User: Which surface does this minibinder cover on its target, O-succinylbenzoic acid--CoA ligase from Bacteroidales?

Target: MQFEIEKQSIVIEGKVYSASTIEQRYQESREKGDTPLREVVSFLRDWFSSSYDTMEVQTSGSTGTPKKMQVAKQKMLQSACTTCHYLGLSSADTALLCMNMKYIGAKMMVVRALLLGMKLVVREASGHPLQDITEEISFAAMVPLQVYNSLQNGLERERLKSIRKVIIGGGALDASMEKELSSFPNLMYATYGMTETLSHIALRALSGPAASRFFTPVEGVTLSLSEEQCLCIEAPLICEAPIQTNDIVRLYTDGSFVILGRIDNIINSGGIKIVVEEVESILLGYVAAPLAITSVPDRALGQAVVLLHESSLEEEAIVKICQEYLSPYKRPKRIFRTHLPLTPNGKIDRKELQKVALQLIRITSLSID

Starting binder: MSKAEIAIKLYREFRERLQEEAEEIIRGADDLSEEEKAEIWYTLLQKDYDLEEYVVDYFEENLE

In silico complex, binder last:
Amino acid sequence: MQFEIEKQSIVIEGKVYSASTIEQRYQESREKGDTPLREVVSFLRDWFSSSYDTMEVQTSGSTGTPKKMQVAKQKMLQSACTTCHYLGLSSADTALLCMNMKYIGAKMMVVRALLLGMKLVVREASGHPLQDITEEISFAAMVPLQVYNSLQNGLERERLKSIRKVIIGGGALDASMEKELSSFPNLMYATYGMTETLSHIALRALSGPAASRFFTPVEGVTLSLSEEQCLCIEAPLICEAPIQTNDIVRLYTDGSFVILGRIDNIINSGGIKIVVEEVESILLGYVAAPLAITSVPDRALGQAVVLLHESSLEEEAIVKICQEYLSPYKRPKRIFRTHLPLTPNGKIDRKELQKVALQLIRITSLSID
Amino acid sequence: MSKAEIAIKLYREFRERLQEEAEEIIRGADDLSEEEKAEIWYTLLQKDYDLEEYVVDYFEENLE
Repeated sequence: MQFEIEKQSIVIEGKVYSASTIEQRYQESREKGDTPLREVVSFLRDWFSSSYDTMEVQTSGSTGTPKKMQVAKQKMLQSACTTCHYLGLSSADTALLCMNMKYIGAKMMVVRALLLGMKLVVREASGHPLQDITEEISFAAMVPLQVYNSLQNGLERERLKSIRKVIIGGGALDASMEKELSSFPNLMYATYGMTETLSHIALRALSGPAASRFFTPVEGVTLSLSEEQCLCIEAPLICEAPIQTNDIVRLYTDGSFVILGRIDNIINSGGIKIVVEEVESILLGYVAAPLAITSVPDRALGQAVVLLHESSLEEEAIVKICQEYLSPYKRPKRIFRTHLPLTPNGKIDRKELQKVALQLIRITSLSID
Repeated sequence: MSKAEIAIKLYREFRERLQEEAEEIIRGADDLSEEEKAEIWYTLLQKDYDLEEYVVDYFEENLE
């Protein structure tokens, strides 16, 4: 209910950091130069300071400009408590911090370690956080890029398998990564959340006996749907106001949910609303190559569905798949084999995808020989 | 709890036990290569995901 910060401690590299030792540790860290540990110690100094009830955190703005906000220490501890309870973490665990301390994900790893008195292993925020790990790690938070890179290196891959529990957040996992993680002997989780909730509010098991497409909300979270079937989140223990998302979900009576797509990606064809991610997911089960659904303007339908793909399959084979597995209204009106445009993050560039579709239609309409 | 909630809970408990059993059986199949074990596991898991969604949807639609 109310956490006693002055009783907390954390162990890093065999040294104890607490309210009574933090000023000494801070001075020691200044003498060692610019290290990831120095940033953690700076955070801990503010954390133990009785002059502050809040911590400053940074978000990614929609325009790419970071925004800063103040977050109550007690709410950060409440969020840490729900995560630690969900995952069954204890003071016997050793956590890995491998993200930049300016972001909420890194701060929350430190807060979880403080809450339980865990050992914390600190590494530079890099694309290869497991490159030089020799310690036994039992809990880590990583971003998808870090997981991807670790999977590409045999030694880092084995180290990833040795971490008892890993949570993955800050971006979507692609299907090939989920496939590879599903066979891991340790417990891997996808997370769902946003900066306004401080951390995730739901988790989905990627490996182990509970592996599933369903997300399960953490304790203290109430979920509902907007009229557009978008997820609404109430988490009063950790954030002040309800959050309206743009994520279209199927929400069940036990509180679990499946993410269907985003409201921004709806195609309205002939009065039928089509969630592109849902159609893509079905087709990816039968077409073993990158593909994406978009639309083009159409006089009769308003928008006509278009499939772009990188498969070597003949168009007739793809048409047969669409006829067998998609309802008539969701079937592409046009199918093109082309290279799919990607964002710098490696995701389908939906805006550019539509432009490519329009160009391909225009080219084929001109009867170019 | 509604009938749907109870049924989903029981199904998921059963599902998790089956997944534990399947993983143990595959791990102990010494006549399979590690590649063969991974392929069988992945194939089973994909079908199990489809089944979970179907069963949960069915309970939601048909039980109160």

Model: Its two helices lie mainly across two target loops, around Pro209 to Phe214 and Thr253 to Asp254. They also reach the target's strand residue Tyr252 and a helix bearing Lys179, Ser182 and Ser183. All structures and binding outcomes here are computed from modelled complexes, not measured.

User: What does the first step, p.Arg12Ile, do?

Model: Computed binding goes down sharply. In the binder's first helix, Arg12 rests against target Phe214 and forms a salt bridge with Asp254. Isoleucine cannot pair with that carboxylate, a plausible cause, though the variant has no reliable placement to inspect. The starting design remains the current lead.

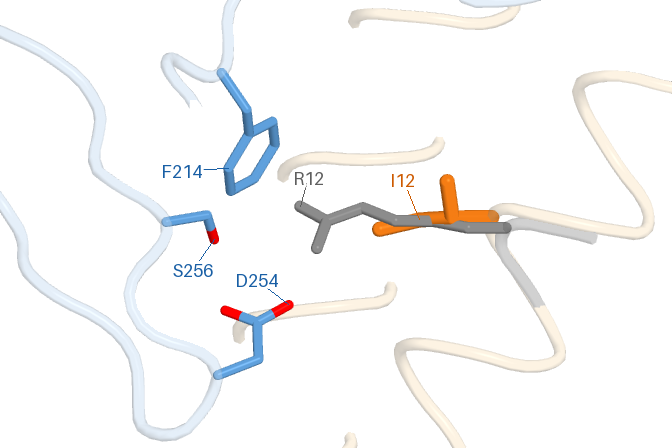
The p.Arg12Ile swap overlaid on the earlier pose, with the old side chain gray, the new one orange, and target Phe214, Asp254 and Ser256 blue. Only one of the repeated predictions is pictured each time, with dashes for its possible hydrogen bonds; the description keeps to bonds found in a majority of the models.

User: And p.Arg12Asn + p.Arg15Glu?

Model: That ranks far worse and is dropped. It removes both Arg12 and its helix neighbour Arg15, which hydrogen-bonds to the backbone of target Ala211. No trustworthy pose emerges. Losing positive charge near target Asp254 may matter, but the swaps' effects cannot be separated.

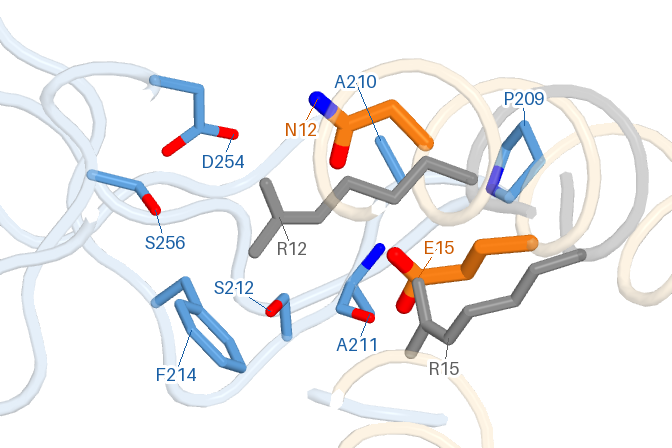
The p.Arg12Asn + p.Arg15Glu variant on the earlier pose, with target Pro209 to Ser212, Phe214, Asp254 and Ser256.

User: What about p.Ala38His?

Model: Predicted affinity is essentially unchanged. Ala38, in the binder's second helix, has no consistent partner, whereas histidine meets target Lys179 and hydrogen-bonds to Ser183. Added contacts need not bring a net gain, and alanine stays.

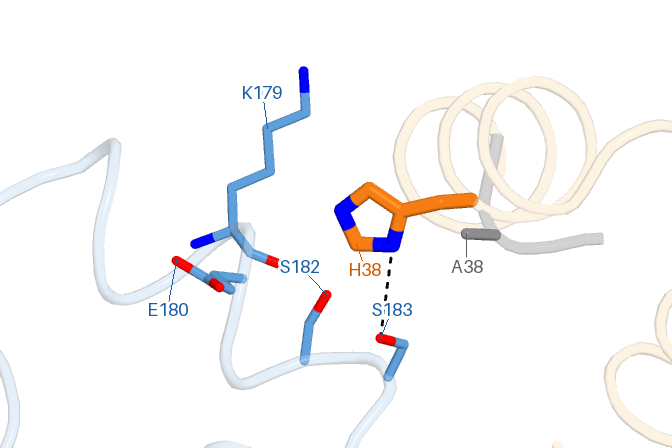
The p.Ala38His swap beside target Lys179, Glu180, Ser182 and Ser183.

User: How does p.Glu60His fare?

Model: It underperforms badly in silico and is discarded. Glu60, late in the binder's second helix, lies against target Tyr252 and Thr253, hydrogen-bonding to the latter's backbone and side chain. With histidine, the binder's position becomes uncertain. Perhaps the bulky ring fits poorly there.

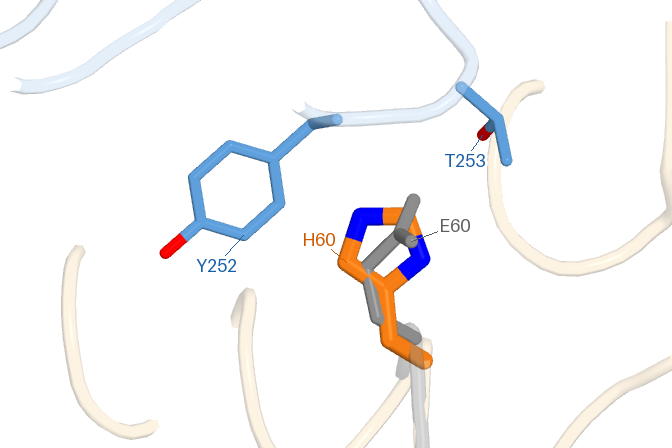
The p.Glu60His swap superimposed on the earlier pose, near target Tyr252 and Thr253.

User: What happens with p.Glu52Arg?

Model: It is predicted to impair binding severely, so the binder keeps Glu52. From the second helix, this glutamate hydrogen-bonds to target Ser212 and leans on Phe214. Arginine is longer, oppositely charged and a donor rather than an acceptor, so it probably cannot fill that role. Its own contacts are unresolved.

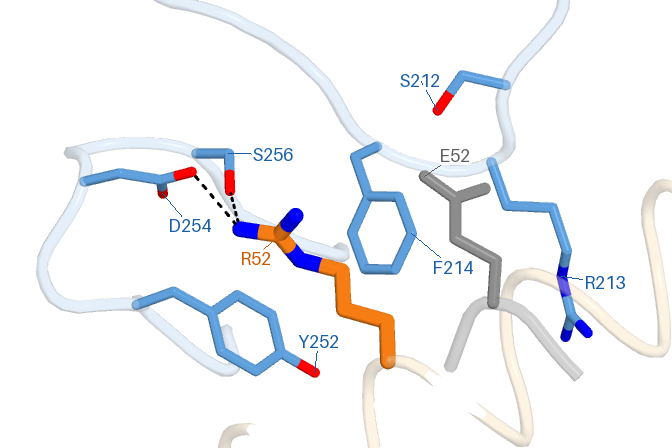
The p.Glu52Arg swap amid target Ser212, Arg213, Phe214, Tyr252, Asp254 and Ser256.

User: And p.Ile25Glu + p.Asp31Ser?

Model: The pair ranks worse and is set aside. Neither Ile25, in the binder's first helix, nor Asp31, in its loop, steadily touches the target, and the variant cannot be placed reliably. Contacts do not explain this result.

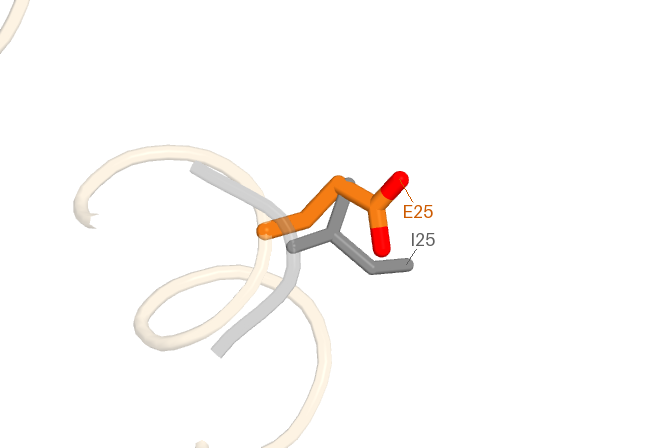
The p.Ile25Glu swap, with no target residue near enough to draw.

User: What does p.Gln19Asn do?

Model: Predicted affinity increases, making this the current lead. Gln19, in the binder's first helix, sits against target Pro209. Asparagine keeps that contact and adds a hydrogen bond to the proline's backbone, probably because the shorter side chain positions its amide better for the carbonyl. Binder Leu45 also gains contact with target Ala211.

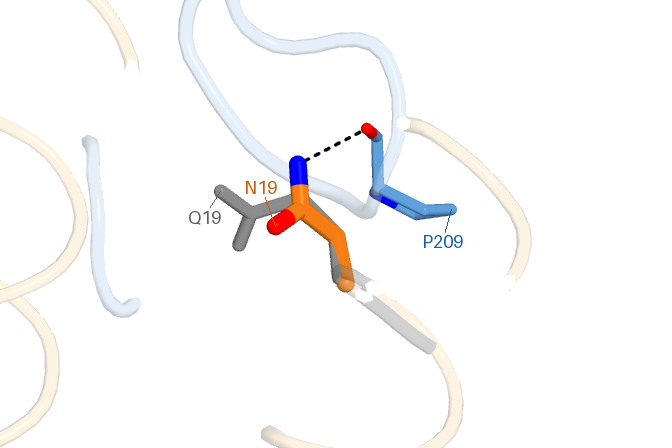
The p.Gln19Asn swap next to target Pro209.

User: How about p.Tyr49Phe + p.Glu60Ser?

Model: Together they outperform the current lead in silico, and both carry forward. In the binder's second helix, Phe49 covers target Ala211, Ser212 and Arg213 as tyrosine does. Ser60 only grazes target Tyr252 and Thr253, giving up glutamate's hydrogen bonds. Elsewhere, binder Ile8 meets target Asp254, while binder Asp57 loses its hydrogen bond to Tyr252.

These contacts do not clearly explain the gain, and neither swap alone can be credited. They do suggest that histidine's trouble at position 60 goes beyond lost hydrogen bonds.

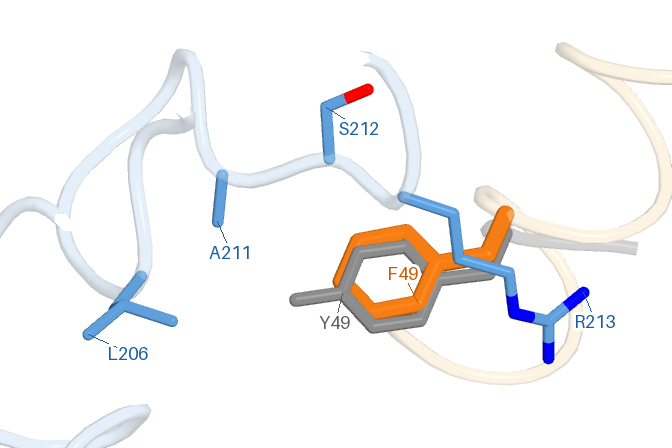
The p.Tyr49Phe swap with target Leu206, Ala211, Ser212 and Arg213.

User: What comes of p.Glu23Met + p.Asp57Glu?

Model: Computed binding goes up, and the pair joins the current lead. Glu23, in the binder's first helix, merely brushes target Gly208 and Pro209, whereas methionine settles onto both. In the second helix, Glu57 touches target Tyr252 as aspartate does. Binder Glu16 loses contact with Pro209. A flexible, nonpolar side chain plausibly suits the glycine and proline surface, but this step does not isolate it.

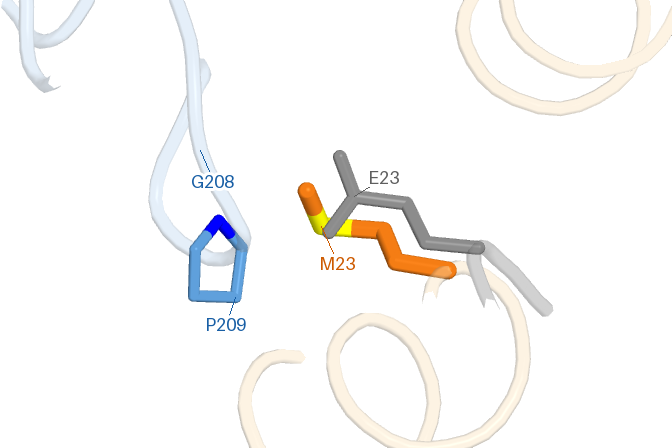
The p.Glu23Met swap beside target Gly208 and Pro209.

User: And p.Glu5Gln + p.Phe49Tyr?

Model: The design ranks about the same, so neither is adopted. Glu5, early in the binder's first helix, lies against target Thr253 and Asp254; glutamine instead hydrogen-bonds to the Thr253 backbone. Tyr49 keeps phenylalanine's partners, and binder Glu20 loses touch with target Pro209.

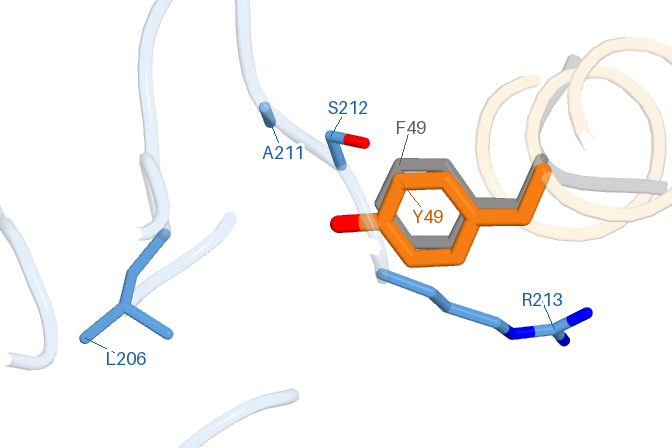
The p.Phe49Tyr swap near target Leu206, Ala211, Ser212 and Arg213.

User: What about p.Phe49Tyr + p.Tyr54Ala?

Model: Computed binding holds roughly level, and the current lead stands. The ring at binder position 49 keeps its contacts, while position 54, on the same helix, has no persistent target partner as tyrosine or alanine. Binder Glu16 regains target Pro209, and binder Gln46 loses a hydrogen bond to target Arg213.

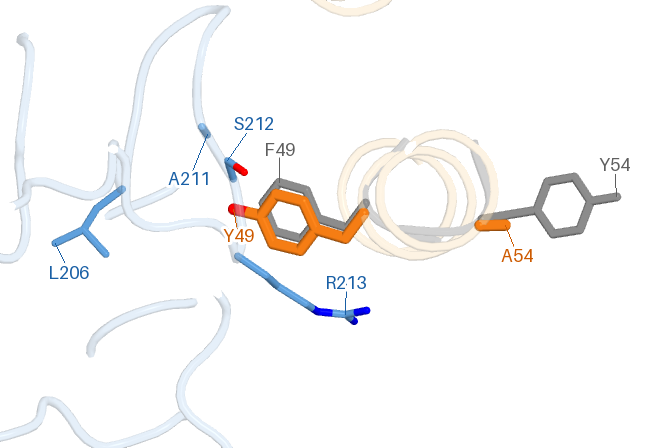
The p.Phe49Tyr + p.Tyr54Ala variant with target Leu206, Ala211, Ser212 and Arg213.

User: How does p.Asp48Ser + p.Phe49Pro do?

Model: Predicted affinity decreases steeply, and both are rejected. Binder Asp48 has no stable target contact, but Phe49 spans target Ala211 to Arg213. Proline removes that aromatic surface and tends to break helices. It is the likelier culprit, although the swaps come together and yield no dependable pose.

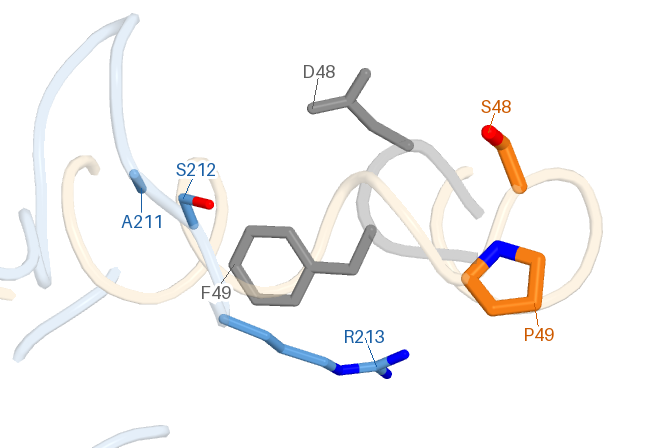
The p.Asp48Ser + p.Phe49Pro variant overlaid on the earlier pose, with target Ala211, Ser212 and Arg213.

User: And p.Phe49Tyr alone?

Model: It performs about equally in silico, so Phe49 stays. Either ring covers target Ala211, Ser212 and Arg213, so the hydroxyl appears unimportant. This hints that Ser60 accounts for the earlier paired gain, though the surrounding sequence now differs.

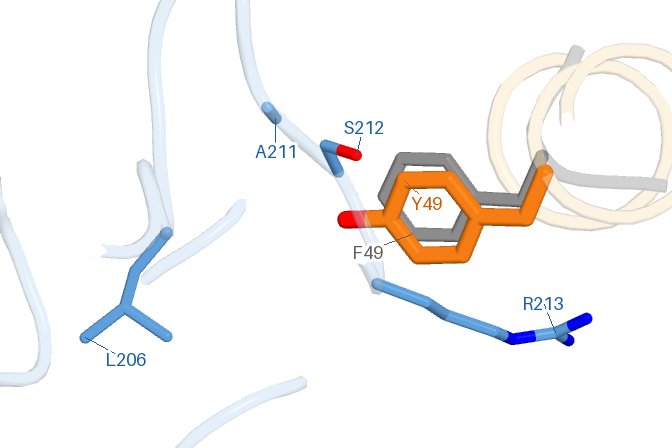
The lone p.Phe49Tyr swap beside target Leu206, Ala211, Ser212 and Arg213.

User: What does p.Arg12Leu do?

Model: It ranks far worse and is not kept. In the current lead, Arg12 forms a salt bridge with target Asp254 and a hydrogen bond with Ser256. Leucine makes neither and scarcely reaches Asp254. Binder Glu5 also loses Asp254, while binder Glu16 regains target Pro209. Like the isoleucine and asparagine variants, this suggests the site favors a long, positively charged side chain.

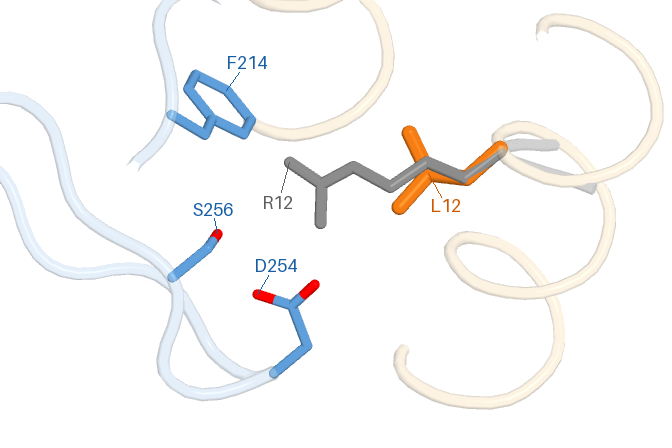
The p.Arg12Leu swap with target Phe214, Asp254 and Ser256.

User: Which design is best overall?

Model: The one carrying p.Gln19Asn + p.Glu23Met + p.Tyr49Phe + p.Asp57Glu + p.Glu60Ser. It ranks far better than the start, and its interface is confidently predicted.

Final binder: MSKAEIAIKLYREFRERLNEEAMEIIRGADDLSEEEKAEIWYTLLQKDFDLEEYVVEYFSENLE

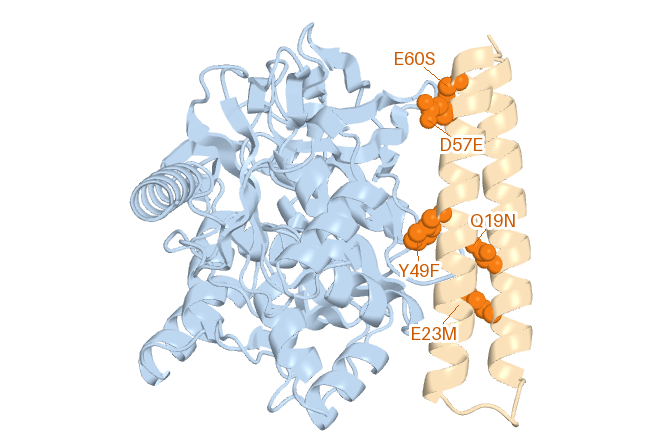
The whole final complex, with the target pale blue, the binder pale orange and side chains that differ from the start as orange spheres.

User: So what does this target want from a binder?

Model: The predictions most clearly favor arginine at binder position 12, facing target Asp254 and Ser256, and glutamate at 52, facing Ser212 and Phe214. Around target Pro209 they favor a short amide at 19 and possibly nonpolar methionine at 23. Position 49 takes either phenylalanine or tyrosine over target Ala211 to Arg213, and a small serine suffices at 60.

Other modelled contacts are not tested individually. Binder Asp50 and Glu53 pair with target Arg213, and binder Glu39 with Lys179. Binder Arg15 and Trp41 hydrogen-bond to the target backbone, while Val56 and Glu57 lie against target Tyr252.

The predictions argue against uncharged replacements at 12, arginine at 52, histidine at 60 and, probably, proline within the second helix.